# Design review: an antibody Fv against a gammaproteobacterial addiction module protein

Target, an addiction module protein from Gammaproteobacteria (residues unprefixed): MEVVWSPLALEKLGDAAEFIALDNPVAAKNWINEAFDKTELLGTMPEIGRMVPEMPHTHYREVLFGHYRIIYSLGIEIRILTVRNCRQTLTESDV

Starting Fv (heavy chain H:, light chain L:, each numbered sequentially): VH: QVQLVQSGAEVKKPGASVKVSCKASGYFFILYIIHWVRQAPGQGLEWMGRILPYNGNTKYAPRLQDRVTMTRDTSTSTVYMELSSLRSEDTAVYYCARSGGDSLAYWGQGTTVTVSS VL: DVVMTQSPLSLPVTLGQPASISCKSSQSLLHSDGHTLLNWFQQRPGQSPRRLIYEASNRDSGVPDRFSGSGSGTDFTLKISRVEAEDVGVYYCMQSLHLSLTFGQGTRLEIK

Modelled complex:
């Protein structure tokens, strides 16, 4: 199953990586690569993420990645909808 | 520091094409949309389109979509805007701008394109 | 396309005095997420545009606090509390909710 990143999700990943890069530019690059590697697994295991608890009426799923939640949907393809800090409540407007 | 450095000024005849480059540095190139905006002499700003460097996806302003092509080279962190079938009204300064905050956060220095017979 | 209308188009101001620029959109700029996608840019003579304000009221990094944005829905205002010589230029509003992105006509600020 193909994994496709939305423009919003890429920008959120970039913002997080730029924050990490303030302390350690090498760690920021590795972190980006790990995020892509983690989400690539969704192409073979699309239901490994749990249902997003604050949006029970949707079929959005999440995988945890360090201090971040990677929110995705299942369809013809897996779409990476956004990347959010674990301390933030997710609403439908955030996707 | 985020920088967008554009190619130099161009002088073209009507009917020709122009290709302007925008080389990005100081950030993770594939993650941010690049927009193109132009400004005719003494005029306001006109959005031309955008490209997502991650996969090369584009969206163009409807009035330009038949003549504009945007591409990128991830190995050089460079985006390109090509405008074909040039007319005198295409004389303008052409800017690239990077996305941020659902807006145009960083701008290139501009590239002057002059179309004259 | 969303039409952005600025007023005034020319704004002569005495140094140290306040300035105010209006921008009106033909459609609401309120996104369903609660954010208002109205932006302000400054273009000094011979320079590229510089973002001042995003999301109607958020000042960009490095922008002096004498600049402020306000408004909602379709009516927006950029204010400069005390105009300085370096503020000379053209000011544009831009909506970023709908593609195509669209700009106001520009307001030329001059010191009289």
């Amino acid at each position: 199953m193909e994994v496709v990143w939305s423009p919003l999700a890429l920008e959120k990943l970039g913002d997080a990586a730029e924050f990490i890069a303030l302390d350690n530019p090498v760690a920021a690059k590795n972190w980006i690569n790990e995020a892509f590697d983690k989400t690539e697994l969704l192409g073979t295991m699309p239901e490994i993420g749990r249902m997003v608890p604050e949006m029970p009426h949707t079929h959005y799923r999440e995988v945890l990645f360090g201090h971040y939640r990677i929110i995705y949907s299942l369809g013809i393809e897996i779409r990476i909808l956004t990347v959010r800090n674990c301390r933030q409540t997710l609403t439908e407007s955030d996707v | 520091q985020v920088q967008l450095v554009q190619s130099g000024a161009e002088v073209k005849k009507p009917g020709a094409s122009v290709k302007v480059s925008c080389k990005a540095s100081g950030y993770f190139f594939i993650l941010y949309i690049i927009h193109w905006v132009r400004q005719a002499p003494g005029q306001g700003l006109e959005w031309m389109g955008r490209i997502l460097p991650y996969n090369g996806n584009t969206k163009y302003a409807p009035r330009l979509q038949d003549r504009v092509t945007m591409t990128r080279d991830t190995s050089t962190s460079t985006v390109y805007m090509e405008l074909s079938s040039l007319r005198s009204e295409d004389t303008a300064v052409y800017y690239c701008a990077r996305s941020g905050g659902d807006s145009l956060a960083y701008w290139g220095q501009g590239t002057t394109v002059t179309v004259s017979s | 396309d969303v039409v952005m209308t600025q007023s005034p188009l020319s704004l002569p101001v005495t140094l140290g005095q306040p300035a105010s620029i209006s921008c009106k959109s033909s459609q609401s700029l309120l996104h369903s997420d609660g954010h208002t996608l109205l932006n302000w840019f400054q273009q000094r003579p011979g320079q590229s545009p510089r973002r001042l304000i995003y999301e109607a009221s958020n000042r960009d990094s490095g922008v002096p606090d004498r600049f402020s944005g306000s408004g909602s829905g379709t009516d927006f205002t950029l204010k400069i509390s005390r105009v300085e010589a370096e503020d000379v230029g053209v000011y544009y509003c831009m909506q970023s909710l709908h593609l195509s992105l669209t700009f106001g006509q520009g307001t030329r600020l001059e010191i009289k």

Every structure and binding outcome here is a computed prediction, and none has been measured.

## Round 1: H:Phe28→Tyr, L:Asp33→Thr

This double variant is predicted to bind less strongly than the starting design, which remains the running best. H:Phe28, in CDR-H1, rests against the target's Ala17, Glu18, Ala28 and Ile32, and tyrosine loses Ala28. In CDR-L1, threonine meets Ser93 as aspartate does. The added hydroxyl may suit the largely nonpolar patch poorly, though neither swap is tested alone.

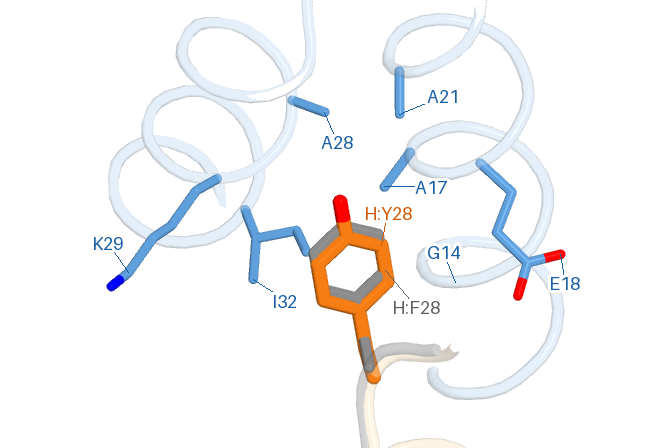
H:Phe28→Tyr beside Ala17, Glu18, Ala28 and Ile32, with the old side chain gray, the new one orange and target residues blue. The close-ups each come from a single predicted structure, whose polar contacts are dashed; the discussion ignores those that don't recur across predictions.

## Round 2: H:Tyr32→Gln

With H:Tyr32→Gln, the binder's modelled hold loosens sharply. The tyrosine lies against Glu11, Gly14 and Glu18 and hydrogen-bonds to Asp15, Glu18 and the helix backbone. The glutamine variant cannot be placed reliably and is dropped. A flexible amide probably cannot replace a ring lying over the surface that Gly14 leaves open.

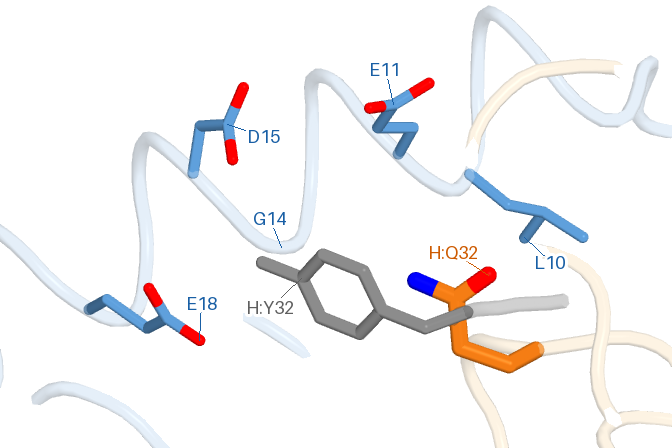
H:Tyr32→Gln with Glu11, Gly14, Asp15 and Glu18.

## Round 3: H:Gly101→Lys

The binder with H:Gly101→Lys is expected to bind far less avidly than the running best. This CDR-H3 glycine hydrogen-bonds to Glu11 through its backbone, whereas lysine leaves the binding mode uncertain. Although the charge complements Glu11, so long a side chain may not fit here.

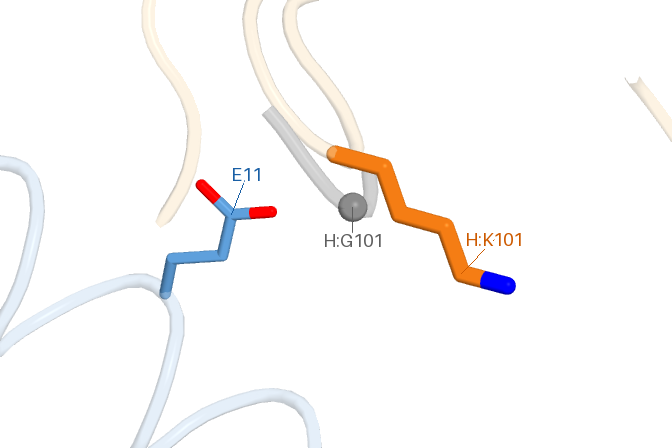
H:Gly101→Lys beside Glu11.

## Round 4: H:Ser99→Tyr, L:Leu37→His, L:Ser100→Pro

Bearing these three swaps, the binder is predicted to bind much less strongly. Beforehand, H:Ser99 only grazes Glu11, and neither light-chain residue touches the target consistently. Afterward, no dependable complex emerges. The contacts do not explain the loss, and the swaps are discarded.

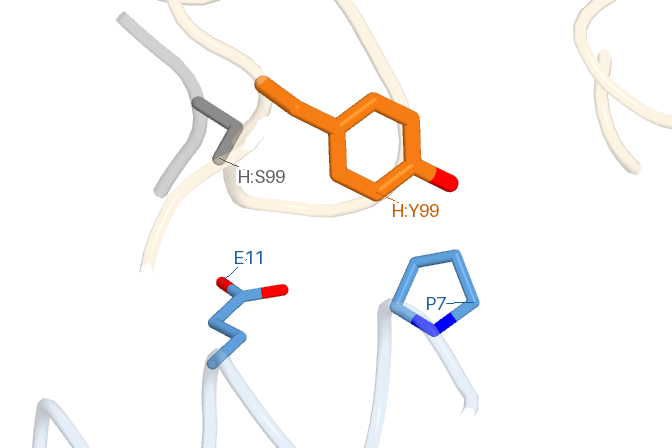
H:Ser99→Tyr with Pro7 and Glu11.

## Round 5: H:Phe28→Tyr, H:Gly100→Ala

Computed binding strength for this pair is far lower than for the running best. The swaps alter the well-packed H:Phe28 and a glycine that brushes Glu11, and the variant's placement is unreliable. The drop exceeds that of round 1, which shares the tyrosine, so alanine may add a cost of its own.

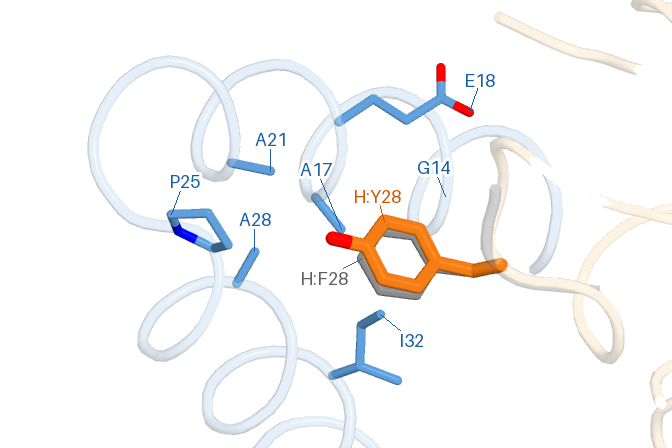
H:Phe28→Tyr among Ala17, Ala21, Ala28 and Ile32.

## Round 6: H:Leu31→Thr, H:Tyr32→Val, H:Ser99→Ala

Predicted binding after these swaps is much weaker, so the starting design stays. H:Leu31 sits against Leu10, Leu13, Gly14 and Phe36, next to the hydrogen-bonding H:Tyr32, while H:Ser99 is marginal. No new contacts can be trusted, but shortening two central side chains plausibly strips away both packing and hydrogen bonds.

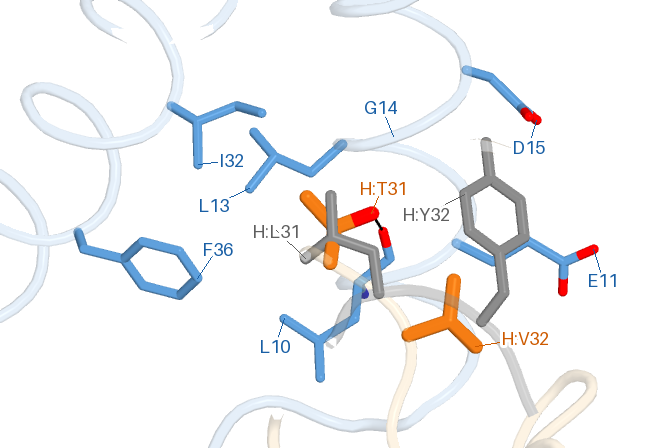
H:Leu31→Thr and H:Tyr32→Val with Leu10, Gly14, Asp15 and Phe36.

## Round 7: H:Leu31→Phe

The H:Leu31→Phe variant is predicted to bind much more strongly and becomes the running best. Phenylalanine keeps all of leucine's partners and also reaches Ile32, while H:Phe28 gains a backbone hydrogen bond to Glu18. The larger ring seems to fill the hydrophobic groove between the target's helices more completely.

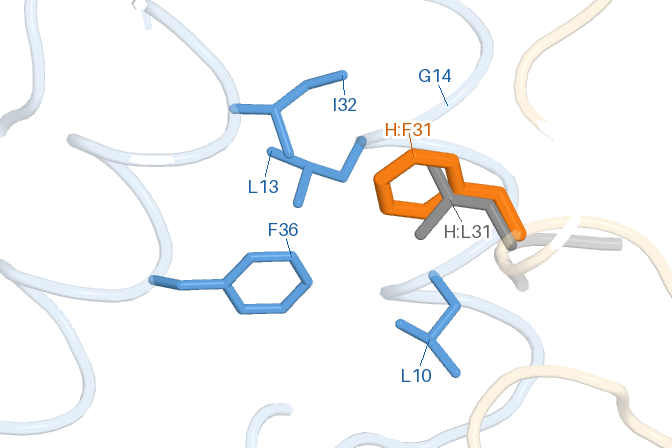
H:Leu31→Phe among Leu10, Leu13, Gly14, Ile32 and Phe36.

## Round 8: H:Phe28→Ile, H:Asp102→Asn

With these two swaps, the predicted hold on the target loosens greatly. In the running best, H:Phe28 spans Ala17, Glu18, Ala21, Ala28, Lys29 and Ile32, whereas H:Asp102 hardly meets Glu11. The variant has no trustworthy binding mode. Losing the broad ring is the likelier cause, though it is not isolated.

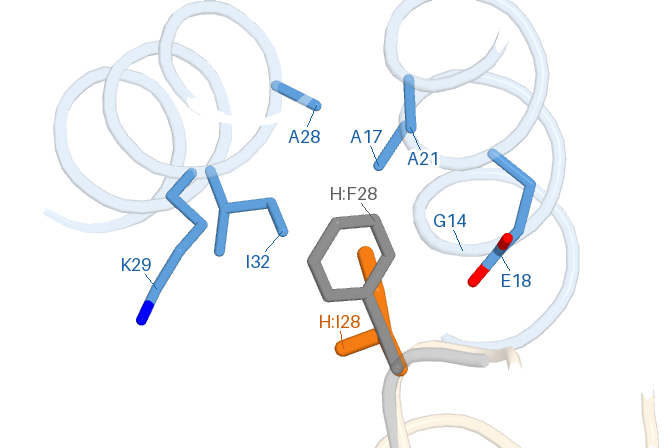
H:Phe28→Ile, overlaid on the earlier design's pose, with Ala17, Glu18, Ala28 and Ile32.

## Round 9: H:Phe28→Asn, H:Phe31→Val, H:Tyr32→Phe

The binder with this trio is expected to bind far less avidly than the running best. It gives up both rings that touch Ile32, along with the hydroxyl that lets H:Tyr32 hydrogen-bond around Gly14 and Asp15. Its position on the target is unresolved, and any of these losses could contribute.

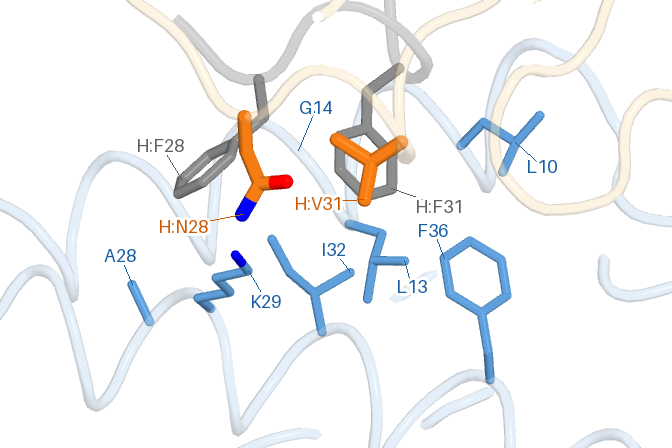
H:Phe31→Val and H:Phe28→Asn with Leu13, Ala28, Ile32 and Phe36.

## Round 10: H:Phe28→Leu

Bearing H:Phe28→Leu, the binder is modelled as binding much less strongly. Leucine retains Ala17, Glu18 and the backbone hydrogen bond but loses Ala21, Ala28, Lys29 and Ile32. H:Tyr32 also loses its bond to the Gly14 backbone. Hydrophobicity alone appears insufficient here without the reach to bridge both helices.

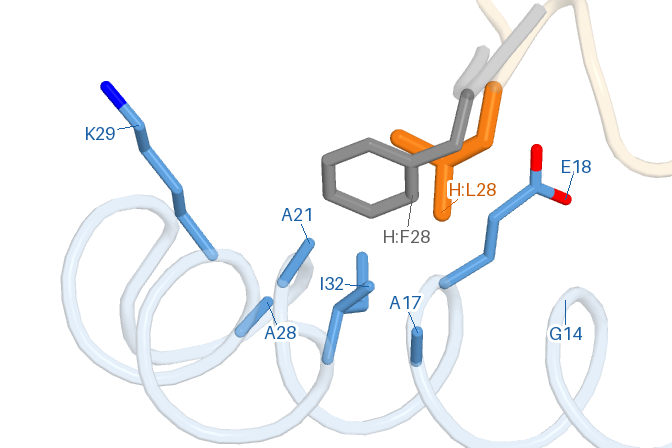
H:Phe28→Leu with Ala17, Glu18, Ala21, Ala28, Lys29 and Ile32.

## Round 11: H:Tyr27→Ile, H:Ser99→Gly

Predicted binding strength for this variant is far lower than for the running best, still the round 7 design. H:Tyr27 only skims Glu18, and isolecine's nonpolar side chain settles against Lys29 instead. However, glycine removes the hydrogen bond that H:Ser99 now makes to Glu11, and H:Phe28 loses its backbone bond to Glu18. These losses may outweigh the new contact.

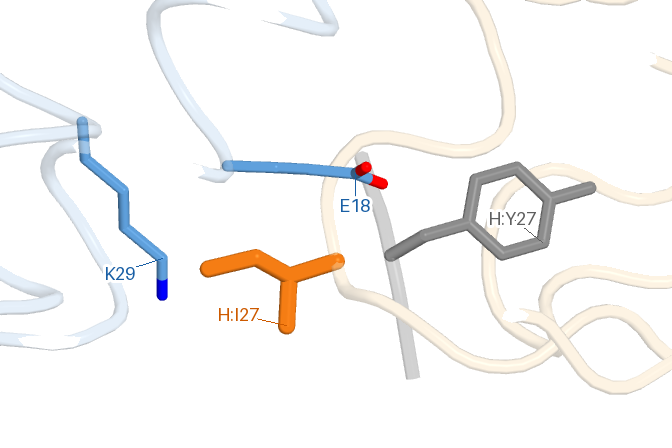
H:Tyr27→Ile with Glu18 and Lys29.

## Round 12: H:Leu52→Gln, H:Gly100→Arg

Modelled binding after these swaps is stronger, and both carry forward. In CDR-H2, glutamine leans on Leu10 as leucine does, while arginine, like glycine, only brushes Glu11. Elsewhere, H:Ile33 picks up Pro7 and H:Ser99 loses its bond to Glu11. The contacts offer no clear explanation, and neither swap can take sole credit.

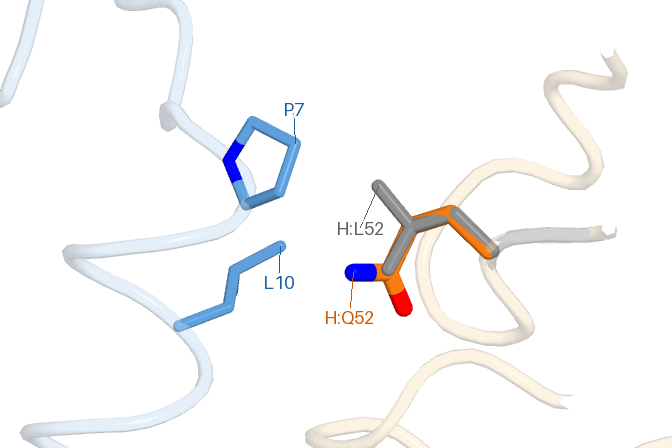
H:Leu52→Gln beside Pro7 and Leu10.

## Round 13: H:Ser99→Tyr, H:Gly101→Ser, H:Asp102→Arg

This triple variant is predicted to bind more strongly and becomes the running best. The swapped positions keep their roles: H:Tyr99 grazes Glu11, H:Ser101 retains the backbone bond to it, and H:Arg102 has no lasting contact. Their neighbor H:Arg100, however, now lies against Glu11 and forms a salt bridge with Asp15.

Together the swaps may reposition that arginine and make CDR-H3 a better charge match for the acidic helix face. H:Ser99→Tyr, discarded in round 4, is evidently tolerated in this setting.

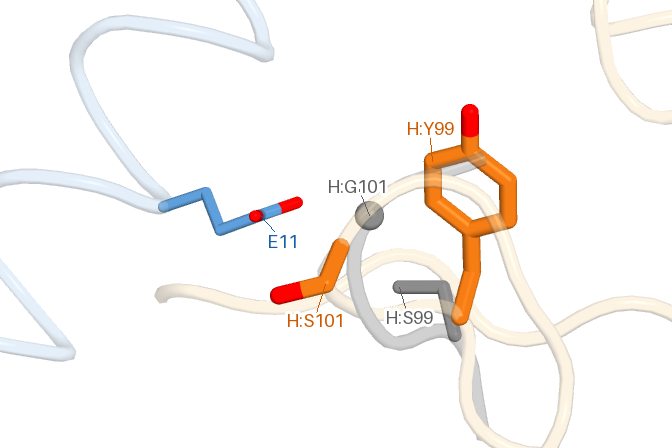
H:Gly101→Ser and H:Ser99→Tyr beside Glu11.

## Round 14: H:Phe28→Asn, H:Phe31→Asn

With both asparagines, the computed hold loosens severely. H:Asn28 keeps only Ile32. H:Asn31 still touches Leu10 and Gly14 and bonds to the backbone of Leu10 and Glu11, but gives up Leu13, Ile32 and Phe36. Even with an added salt bridge from H:Arg98 to Glu18, polar contacts apparently cannot repay the lost hydrophobic burial.

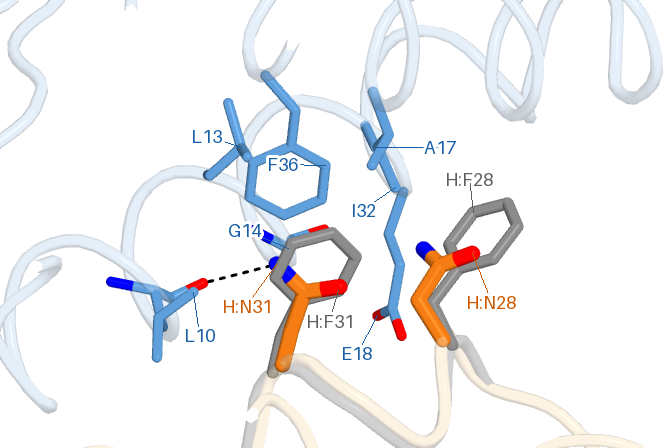
H:Phe31→Asn and H:Phe28→Asn with Leu10, Leu13, Ala17, Ile32 and Phe36.

## Round 15: H:Tyr54→Arg

The binder with H:Tyr54→Arg is expected to bind about as avidly as the running best, which keeps its tyrosine. Arginine preserves the contacts with Leu10 and Phe36 but loses Trp5. Its long aliphatic stem may stand in for much of the ring's packing.

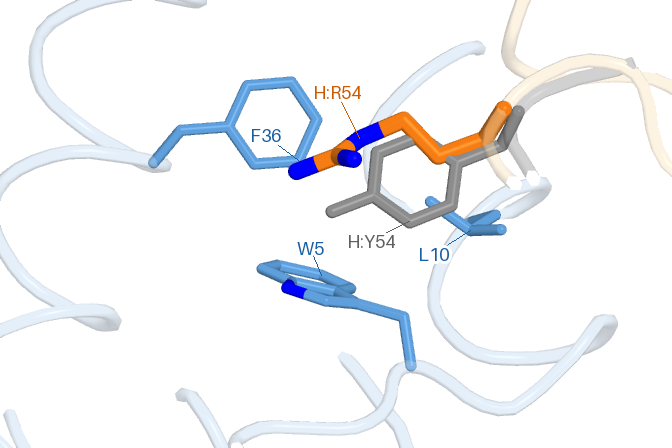
H:Tyr54→Arg with Trp5, Leu10 and Phe36.

## Round 16: H:Gly26→Asn, H:Phe28→Val, H:Tyr32→His

Bearing these swaps, the binder is predicted to bind far less strongly. H:Asn26 loses glycine's faint touch on Glu18, and H:Val28 merely skims that residue. H:His32 keeps Glu11 but none of tyrosine's hydrogen bonds. L:Asp33 regains Ser93, which seems small compensation for so much lost CDR-H1 contact.

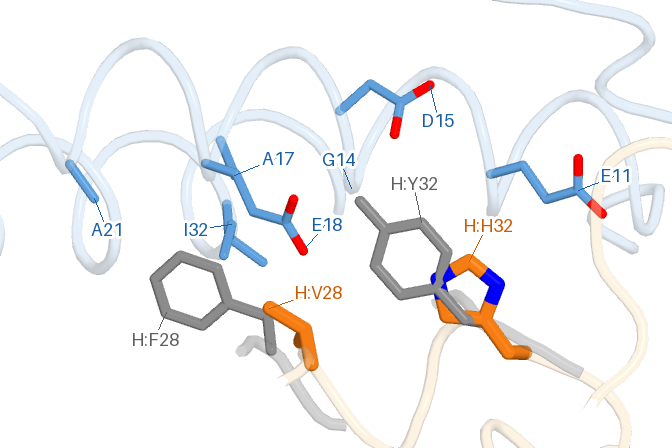
H:Phe28→Val and H:Tyr32→His with Glu11, Gly14, Asp15, Glu18 and Ile32.

## Round 17: H:Phe31→Leu, H:Arg100→Gly

Predicted binding after these two reversions is weaker, and neither is kept. Leucine loses Gly14, and glycine forfeits the Asp15 salt bridge and most contact with Glu11. H:Phe28 loses Ala21 and its bond to Glu18, and H:Tyr32 loses its bond to Gly14. New hydrogen bonds from H:Gln52 and H:Tyr54 to the Trp5 backbone apparently do not make up the difference.

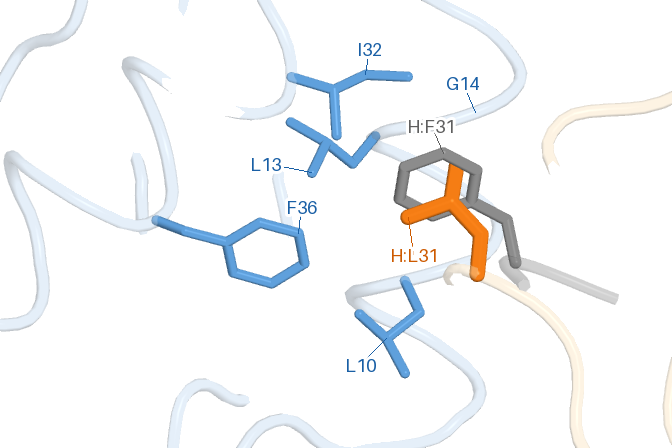
H:Phe31→Leu among Leu10, Leu13, Gly14, Ile32 and Phe36.

## The resulting design

The best design overall comes from round 13 and carries H:Leu31→Phe, H:Leu52→Gln, H:Ser99→Tyr, H:Gly100→Arg, H:Gly101→Ser and H:Asp102→Arg. It is predicted to bind far more strongly than the start, through a confidently modelled interface.

Final sequence: VH: QVQLVQSGAEVKKPGASVKVSCKASGYFFIFYIIHWVRQAPGQGLEWMGRIQPYNGNTKYAPRLQDRVTMTRDTSTSTVYMELSSLRSEDTAVYYCARYRSRSLAYWGQGTTVTVSS VL: DVVMTQSPLSLPVTLGQPASISCKSSQSLLHSDGHTLLNWFQQRPGQSPRRLIYEASNRDSGVPDRFSGSGSGTDFTLKISRVEAEDVGVYYCMQSLHLSLTFGQGTRLEIK

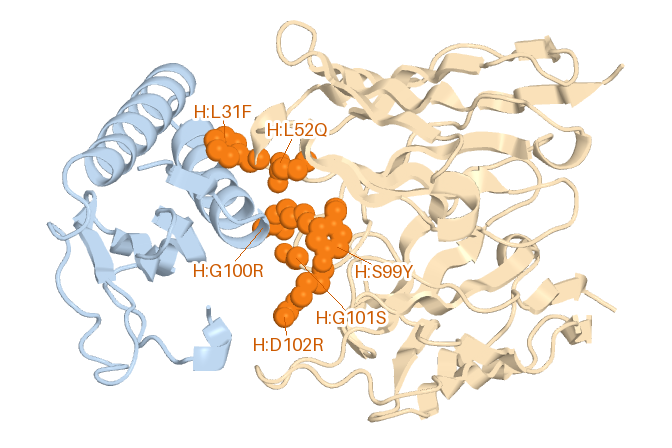
The whole final complex, with the target pale blue, the binder pale orange and side chains that differ from the start as orange spheres.

## What this target wants from a binder

The predictions favor an aromatic CDR-H1 laid across the target's helices. Phenylalanine suits H:28, where it reaches from Ala17 to Ile32, and H:31, where it fills the groove lined by Leu10, Leu13, Ile32 and Phe36. H:Leu31→Phe is the only gain traced to a single swap. H:32 favors tyrosine, which both covers Gly14 and hydrogen-bonds to Asp15.

Against the acidic Glu11 and Asp15, the models favor a positively charged CDR-H3, with arginine at H:100 and a small residue at H:101 whose backbone can reach Glu11, although those gains come from combined swaps. CDR-H2 looks more forgiving, accepting glutamine at H:52 and arginine at H:54 with the Leu10 contact intact.

The predictions argue against smaller or more polar side chains at H:28 and H:31, against replacing H:Tyr32, and against lysine at H:101. They also discourage trading aromatic packing in the groove for extra hydrogen bonds.